Tuning an antibody against a bacterial nucleotidyltransferase domain protein

The starting design is an antibody Fv that sits across a helix and neighbouring loops of its target, a bacterial polymerase beta nucleotidyltransferase domain-containing protein. Every structure and binding effect here is computed, not measured.

Target sequence: MRIMSQDIRAYLSESMQSDLNKVLSVLEKYDAEKVIVYGSVARGDYKDESDLDICVEGLDNEYFFMALAECMMASEHSVSMTDMSNASGYFRERILRKGKTVYERNRFEKRSGIRAGESEQSV

Starting design: VH: EVQLVQSGAEVKKPGSSVKVSCKASGGSFGSHEMSWVRQAPGQGLEWMGGIFPIVSLTNYAQKFQGRVTITADESTSTAYMELSSLRSEDTAVYYCARRRNKYRYLDSWGQGTLVTVSS VL: NFMLTQPHSVSESPGKTVTISCTRSSGSGKLYFVYWYQQRPGSAPTTVIYRNNKRASGVPDRFSGSIDSSSNSASLTISGLKTEDEADYYCQSLDTDTGALVFGGGTKLTVL

Predicted structure:
């Protein structure tokens, strides 16, 4: 199940919405579990030069840089991506408190490439 | 500002291949997309493809898919474009150009490499 | 991919103003960001405008850019024309479906 925050849709420009959709398509292809937008885009005060700041959960480490490069190649805006497992301290707290979840995989669906019975369901 | 220096002009026969190099200096290499753009005599600019060197991720224009190979060597900060099965209509000046991460535009261009394909 | 259409040539006298158009083909999607490159004879292209209307470093303020969403087009305007502005001008945009850079066909500017 794909979730898009209604708050973020209220203020995205058409070009930023297009880029976010592309990013979500790429991250879903790489079987990410959850995608959070943070920073100025999540606040709604972004400028043309602002990064699209993305935090991901459940993305296999071996695909992280490939996924990022693919997002950047297809995007009009600059994309910055962080794995939640690498976020700590105040930075992690700010993402969890102020970030907007824009995608979360249905916990009743098995991820592509995961053997049946070996994964825990995520929320 | 990054400087891009390309290999010298080449004369090739139809059916052969050419490999053009583009060496970057004065900036980071691996984390920036390098594009290849060609220009036939008296014609416009035509994008061929690009690479993110850090992961060797390539993207090729459909017209050149199957004939173009773009590679990079991070240890020498050098990108390469190889075009195979050359035809006379591949005669062109070939440019490398770096895509700036901020604002996503081609901010530095190599001097160009003339490739002439003649029998 | 989509097409970007430019006039083949434009000319104008020194001191006057010229506008070069760049139109994205009908039914192929929306034009979001346009980039403009100048190429003098025998030289590599250089960037003059990025993100529709921002001037690259060192570009005189007589160069300006705009975008018109209703006509799905962009414009490069050069005021106070100088003989050194005589060059080819290319627009460029991104095809977000493929990640391809799409160039317009180019416009030869002659300053008479």

Numbering runs sequentially along each chain, not by an antibody scheme. Binder residues are marked VH or VL.

VH F52, V55 and L57 cover a greasy helical face made of target F65, M66, A69, M72 and M73. Nearby, VH R104 hydrogen bonds to the backbone of target M72. VL F33 rests against target loop residues D48, E76 and H77, while VL K30 forms a salt bridge with target E14.

Round 1 combines L to T at VH position 57, R to Q at VH 99, Y to F at VL 32 and Y to A at VL 35. My read of the prediction: probably a large loss in affinity. VH L57 originally touches target M66, A69, E70 and M73, and threonine offers less hydrophobic surface. That may matter, but the variant has no reliable placement, and the mutations can't be separated.

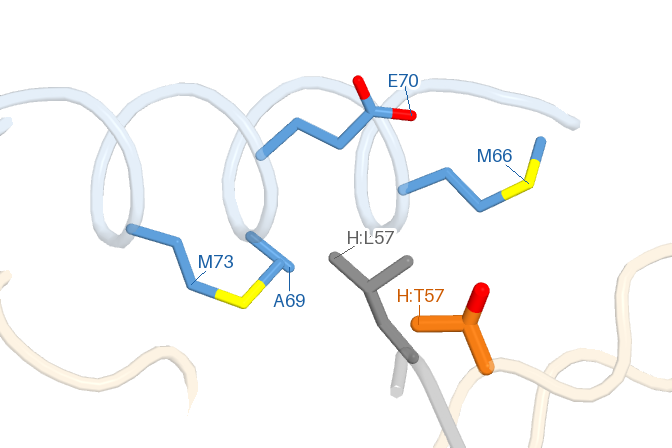
L to T at VH 57 beside target M66, A69, E70 and M73, with the old side chain gray, the new one orange and the target blue. Throughout, dashed lines are the polar contacts of just the one model drawn; the text follows the consensus of the predictions, so the two can differ.

For round 2, I to F at VH position 54, the model expects binding to rise. Isoleucine makes no lasting contact, whereas phenylalanine lies against target F65 and A69. The longer, aromatic side chain probably covers more of the greasy helix. This mutation is kept.

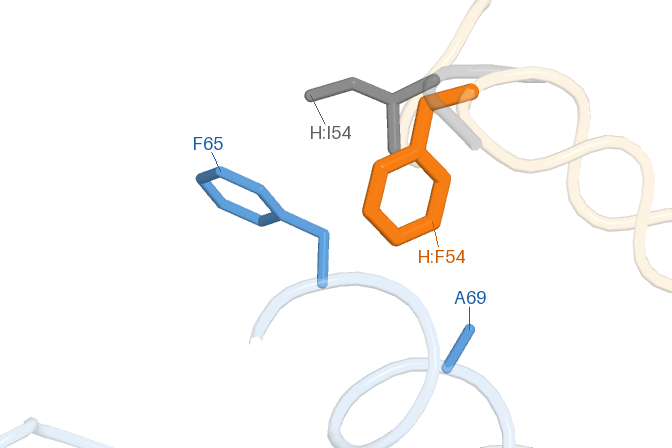
I to F at VH 54, with target F65 and A69.

Taken alone, round 3's R to L at VH position 104 is predicted to bind far less tightly than the best design so far. Arginine hydrogen bonds to the target's M72 backbone and touches E76 and H77. Leucine's side chain has neither a hydrogen bond donor nor a charge, which may be why the variant finds no convincing fit.

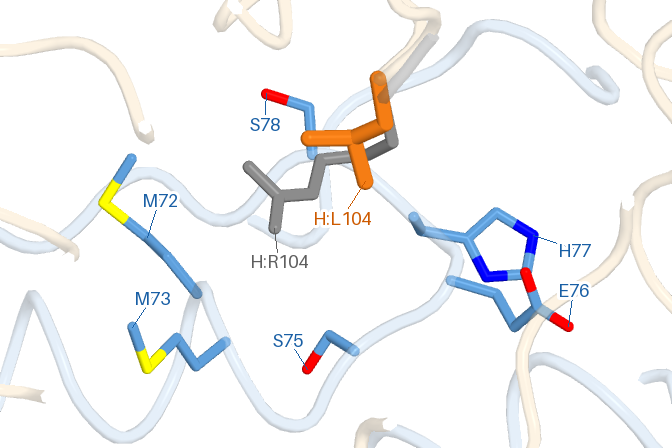
R to L at VH 104, overlaid on the earlier pose near target M72, E76 and H77.

Here's my read on round 4, G to T at VL position 99: probably a gain in predicted affinity. Glycine only grazes target M73, while threonine reaches target A74, plausibly filling a little space at the end of the helix. It carries forward.

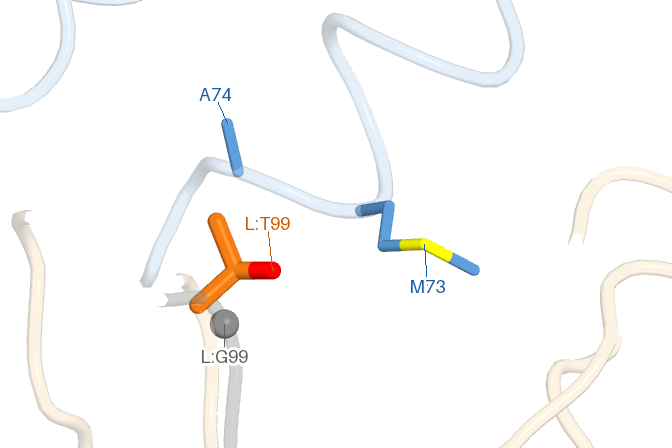
G to T at VL 99, with target M73 and A74.

Round 5 makes three VH mutations: E to D at position 33, F to E at 54 and N to E at 101. The model expects binding to fall sharply and cannot place the variant with confidence. Beforehand, VH E33 touches target M73, and VH F54 covers target F65 and A69. Putting a charge on that nonpolar patch is a likely cost, though it isn't tested alone.

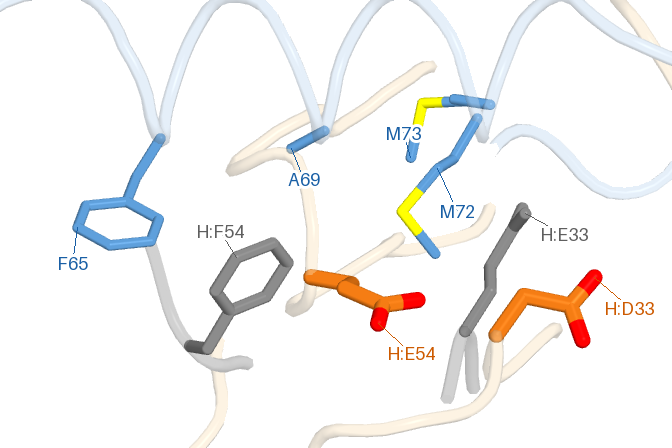
F to E at VH 54 and E to D at VH 33, overlaid on the earlier pose near target F65, A69 and M73.

Round 6 brings I to W at VH position 51, L to F at VH 57, N to L at VH 59 and F to N at VL 33. As modelled, this variant may well bind much less tightly. The binder shifts: VL residue 33 leaves target S15, D48, E76 and H77 to hydrogen bond with S18 and D19, while VH E33 and F54 lose the helix. New contacts, such as VH W47 on target M73, apparently don't compensate.

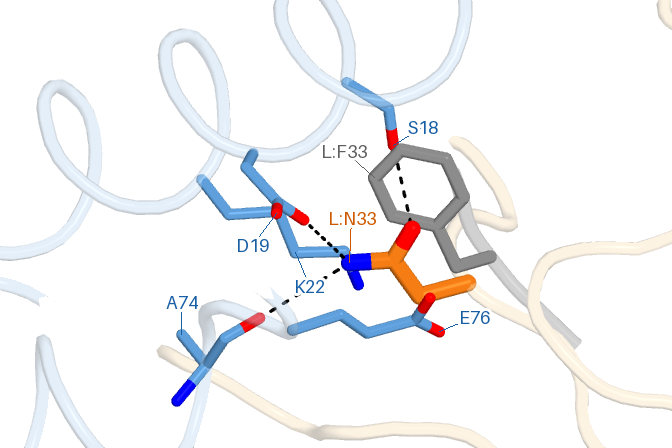
F to N at VL 33 near target S18, D19 and K22, with the old binder overlaid on the new pose.

Round 7 changes I to D at VH position 51, N to R at VH 59 and R to N at VH 104. My read is a probable steep drop in computed affinity. No dependable pose emerges. In the best design so far, VH R104 bonds to the backbone of target M72 and S75, and short, neutral asparagine may be unable to stand in. The other mutations could also contribute.

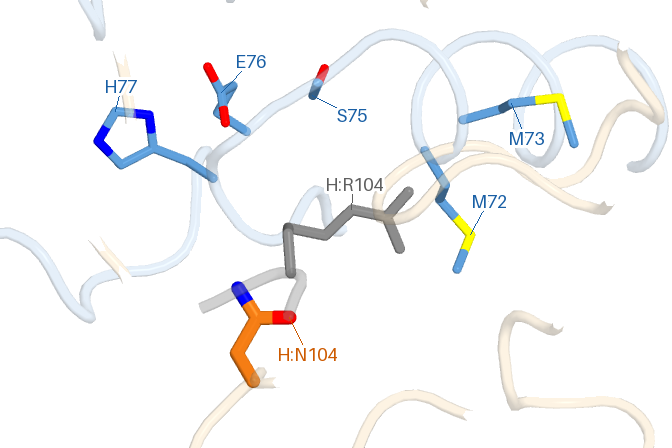
R to N at VH 104, overlaid on the earlier pose near target M72, S75 and E76.

For round 8, A to S at VL position 100, the model expects binding to hold. Neither residue keeps contact with the target. VL T99 loses target A74 at no evident cost, so that contact may not fully explain round 4. Alanine stays.

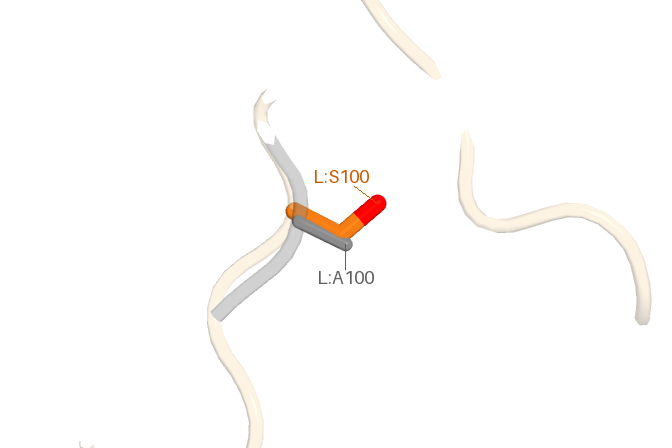
A to S at VL 100, with no target residue close enough to draw.

On its own, round 9's T to S at VL position 96 is predicted to bind about as tightly as the best design so far. A backbone hydrogen bond to target K22 goes, as does VL D97's salt bridge to that lysine, while VH Y103 picks up target D48. The links to target K22 look dispensable. The mutation isn't kept.

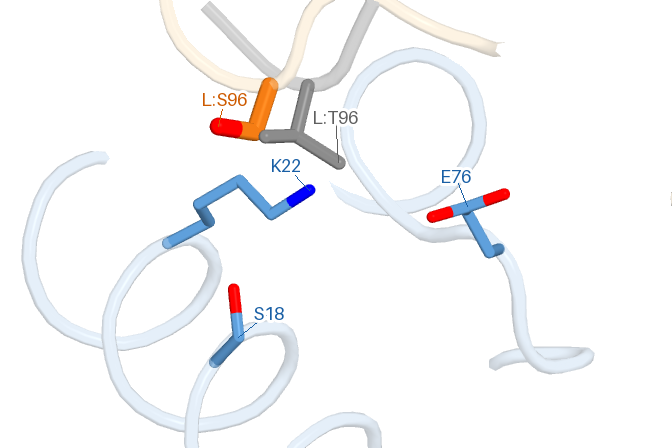
T to S at VL 96, with target S18, K22 and E76.

Here's my read on round 10, F to K at VL position 33: probably a large loss in predicted affinity. The ring touches target S15, D48, E76 and H77, but lysine retains only E76. Despite the acidic neighbours, this spot seems to value a broad, flat surface over a positive charge.

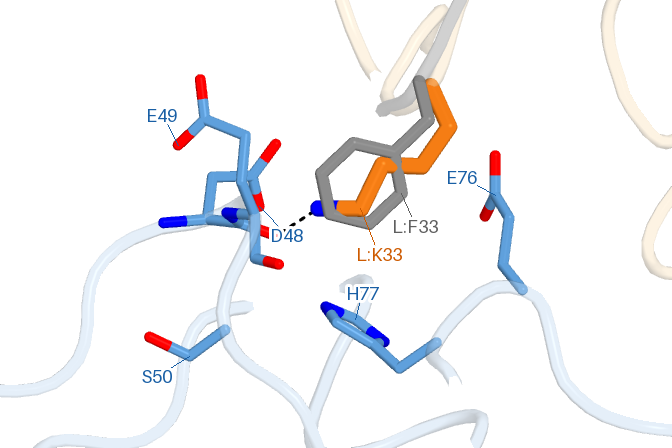
F to K at VL 33 near target D48, E76 and H77, with the old binder overlaid on the new pose.

Round 11 combines N to F at VH position 101, Y to F at VH 103, R to L at VH 104 and D to L at VL 97. The model expects binding to fall steeply, with no trustworthy pose. The new side chains cannot reproduce VH R104's bonds to the target backbone or VL D97's salt bridge to target K22. Round 3 suggests that leucine at VH 104 could be enough to explain it.

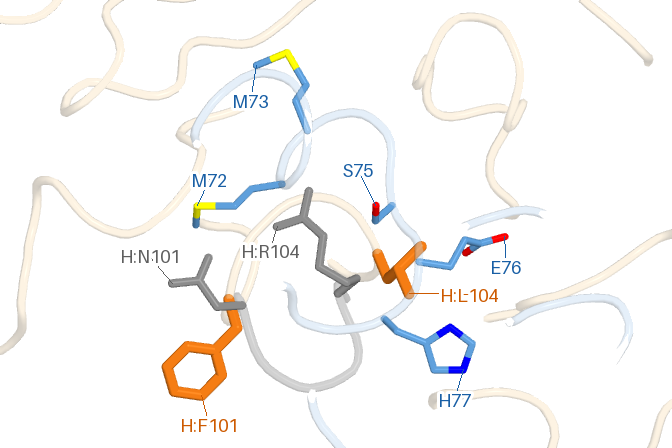
R to L at VH 104 and N to F at VH 101, overlaid on the earlier pose near target M72, S75 and H77.

Round 12 brings S to T at VH position 28, R to K at VH 104, R to I at VL 51 and L to F at VL 94. As modelled, this variant may well bind more tightly, and all four carry forward. VH K104 preserves the bonds to the backbone of target M72 and S75, as suits another long, positive donor. VL I51 gives up arginine's salt bridge to target D48 and hydrogen bond to target E76, and instead nestles against target D48 and E49. VL F94 adds target A74, and VH K102 gains a salt bridge with target D51. No one mutation can claim the credit.

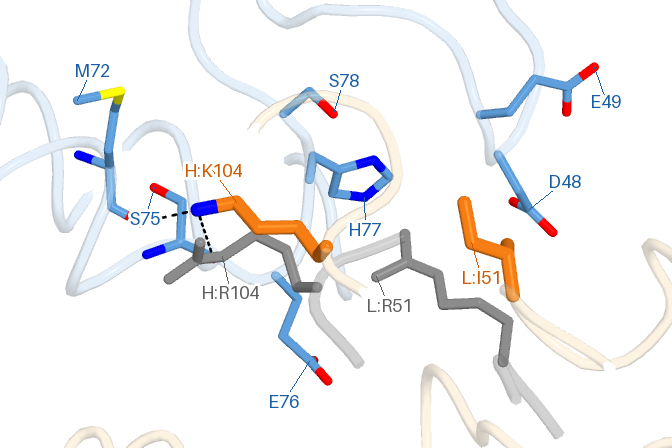
R to K at VH 104 and R to I at VL 51, with target D48, E49, M72 and S75.

Round 13 applies A to S at VL position 100 to the updated design. My read: probably no real difference in predicted affinity. Again neither side chain engages the target, and alanine remains.

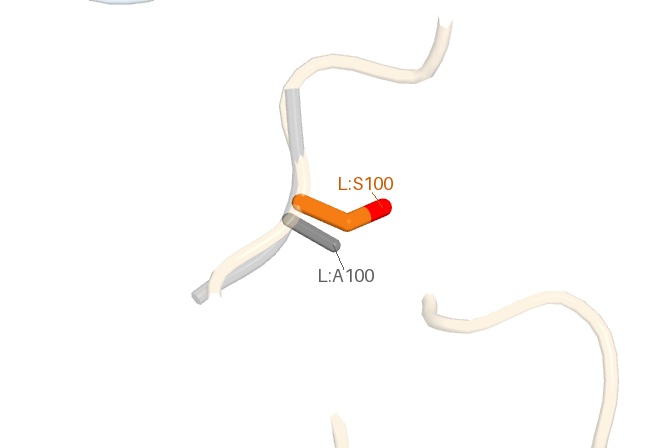
A to S at VL 100, with no target residue in drawing range.

For round 14, E to L at VH position 33, R to D at VH 100 and T to S at VL 96, the model expects binding to rise. VH L33 settles onto target M73, which the glutamate by now only brushes, and leucine is a natural partner for methionine. VH 100 has no stable target contact either way, while VL 96 lets go of target E76. The leucine is a tempting explanation, but it isn't isolated. All three are kept.

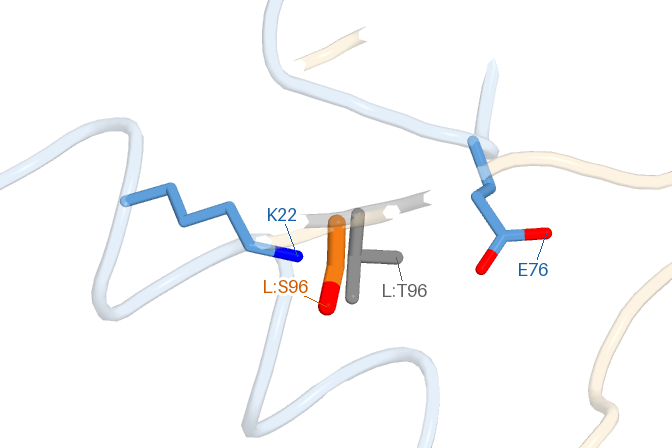
T to S at VL 96, with target K22 and E76.

Round 15 tries R to L at VH position 99, K to Y at VH 104 and I to R at VL 51. This variant is predicted to bind far less tightly, and its placement is uncertain. VH K104 bonds to the backbone of target M72, S75 and H77, an arrangement that bulky, neutral tyrosine is unlikely to match. The other mutations may add to the loss, though earlier designs accommodate arginine at VL 51.

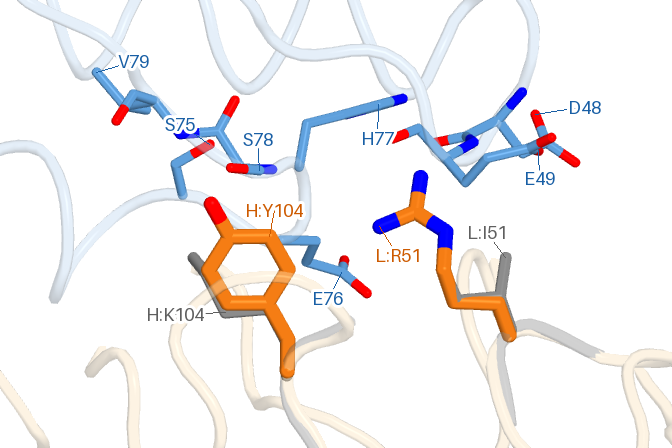
K to Y at VH 104 and I to R at VL 51, overlaid on the earlier pose near target D48, E49, S75 and H77.

Round 16 combines F to Y at VH position 52, Y to K at VL 32, F to N at VL 94 and T to W at VL 99. My read of the prediction is probably no real change in affinity. VH Y52 still covers target A69, M72 and M73, and VL W99 still meets target M73 and A74. VL 32 loses target E14 and S15, and VL 94 loses target A74, while VH F54 gains target M72. Gains and losses may cancel, and none of the mutations is kept.

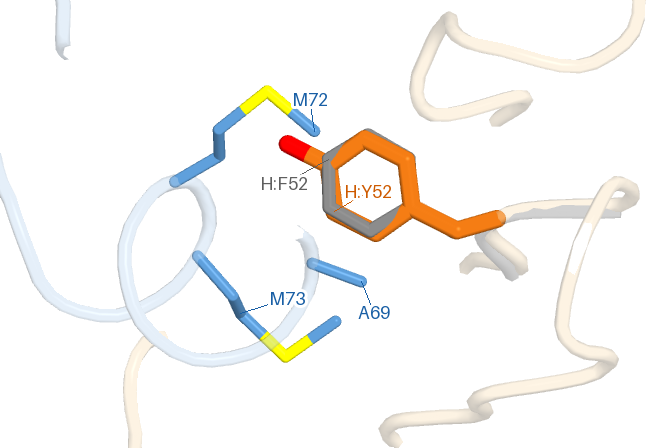
F to Y at VH 52, with target A69, M72 and M73.

For round 17, Y to R at VH position 103, the model expects binding to hold. Tyrosine leans on target E49 and arginine finds no steady partner, suggesting that this contact contributes little. Tyrosine stays.

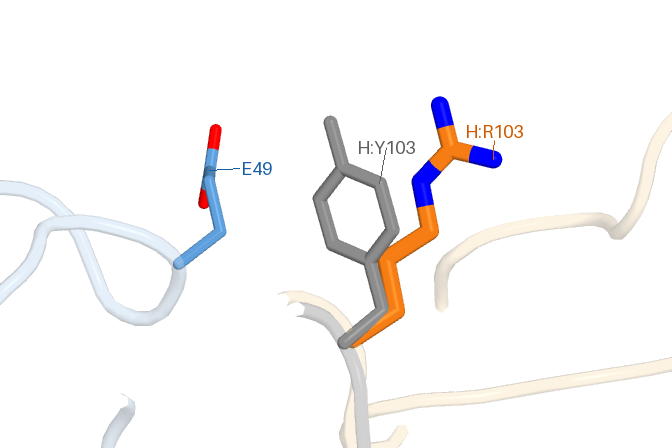
Y to R at VH 103, with target E49.

The best design overall comes from round 14. It carries the mutations of rounds 2, 4, 12 and 14, and is predicted to bind far better than the start, with a confidently modelled interface.

Final design: VH: EVQLVQSGAEVKKPGSSVKVSCKASGGTFGSHLMSWVRQAPGQGLEWMGGIFPFVSLTNYAQKFQGRVTITADESTSTAYMELSSLRSEDTAVYYCARRDNKYKYLDSWGQGTLVTVSS VL: NFMLTQPHSVSESPGKTVTISCTRSSGSGKLYFVYWYQQRPGSAPTTVIYINNKRASGVPDRFSGSIDSSSNSASLTISGLKTEDEADYYCQSFDSDTTALVFGGGTKLTVL

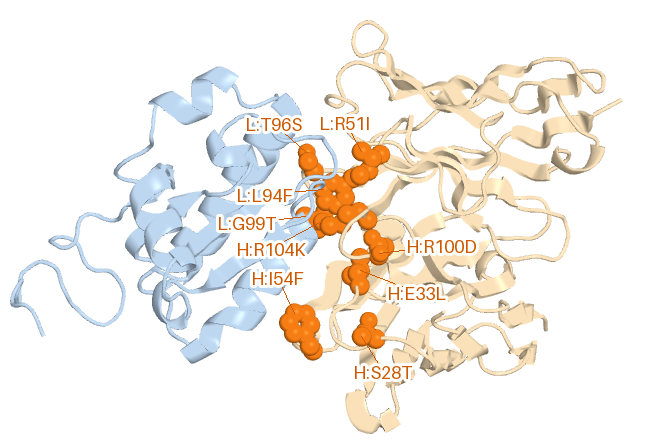
The whole final complex, with the target pale blue, the binder pale orange and side chains that differ from the start as orange spheres.

So what does this target want? The predictions favor hydrophobic cover for its helical face from F65 to A74: aromatic rings at VH 52 and 54, with aliphatic side chains at VH 33, 55 and 57. Of these, only phenylalanine at VH 54 is tested alone. At the helix's end, threonine at VL 99 is favored over glycine.

They also favor a long, positive hydrogen bond donor, lysine or arginine, at VH 104 to meet the target backbone around M72 and S75, and phenylalanine at VL 33 against target D48, E76 and H77. VH 103, VL 96 and VL 100 look more forgiving. The clearest things to avoid are leucine at VH 104 and lysine at VL 33. Combined mutations also cast suspicion on other neutral residues at VH 104, asparagine at VL 33 and an acid at VH 54.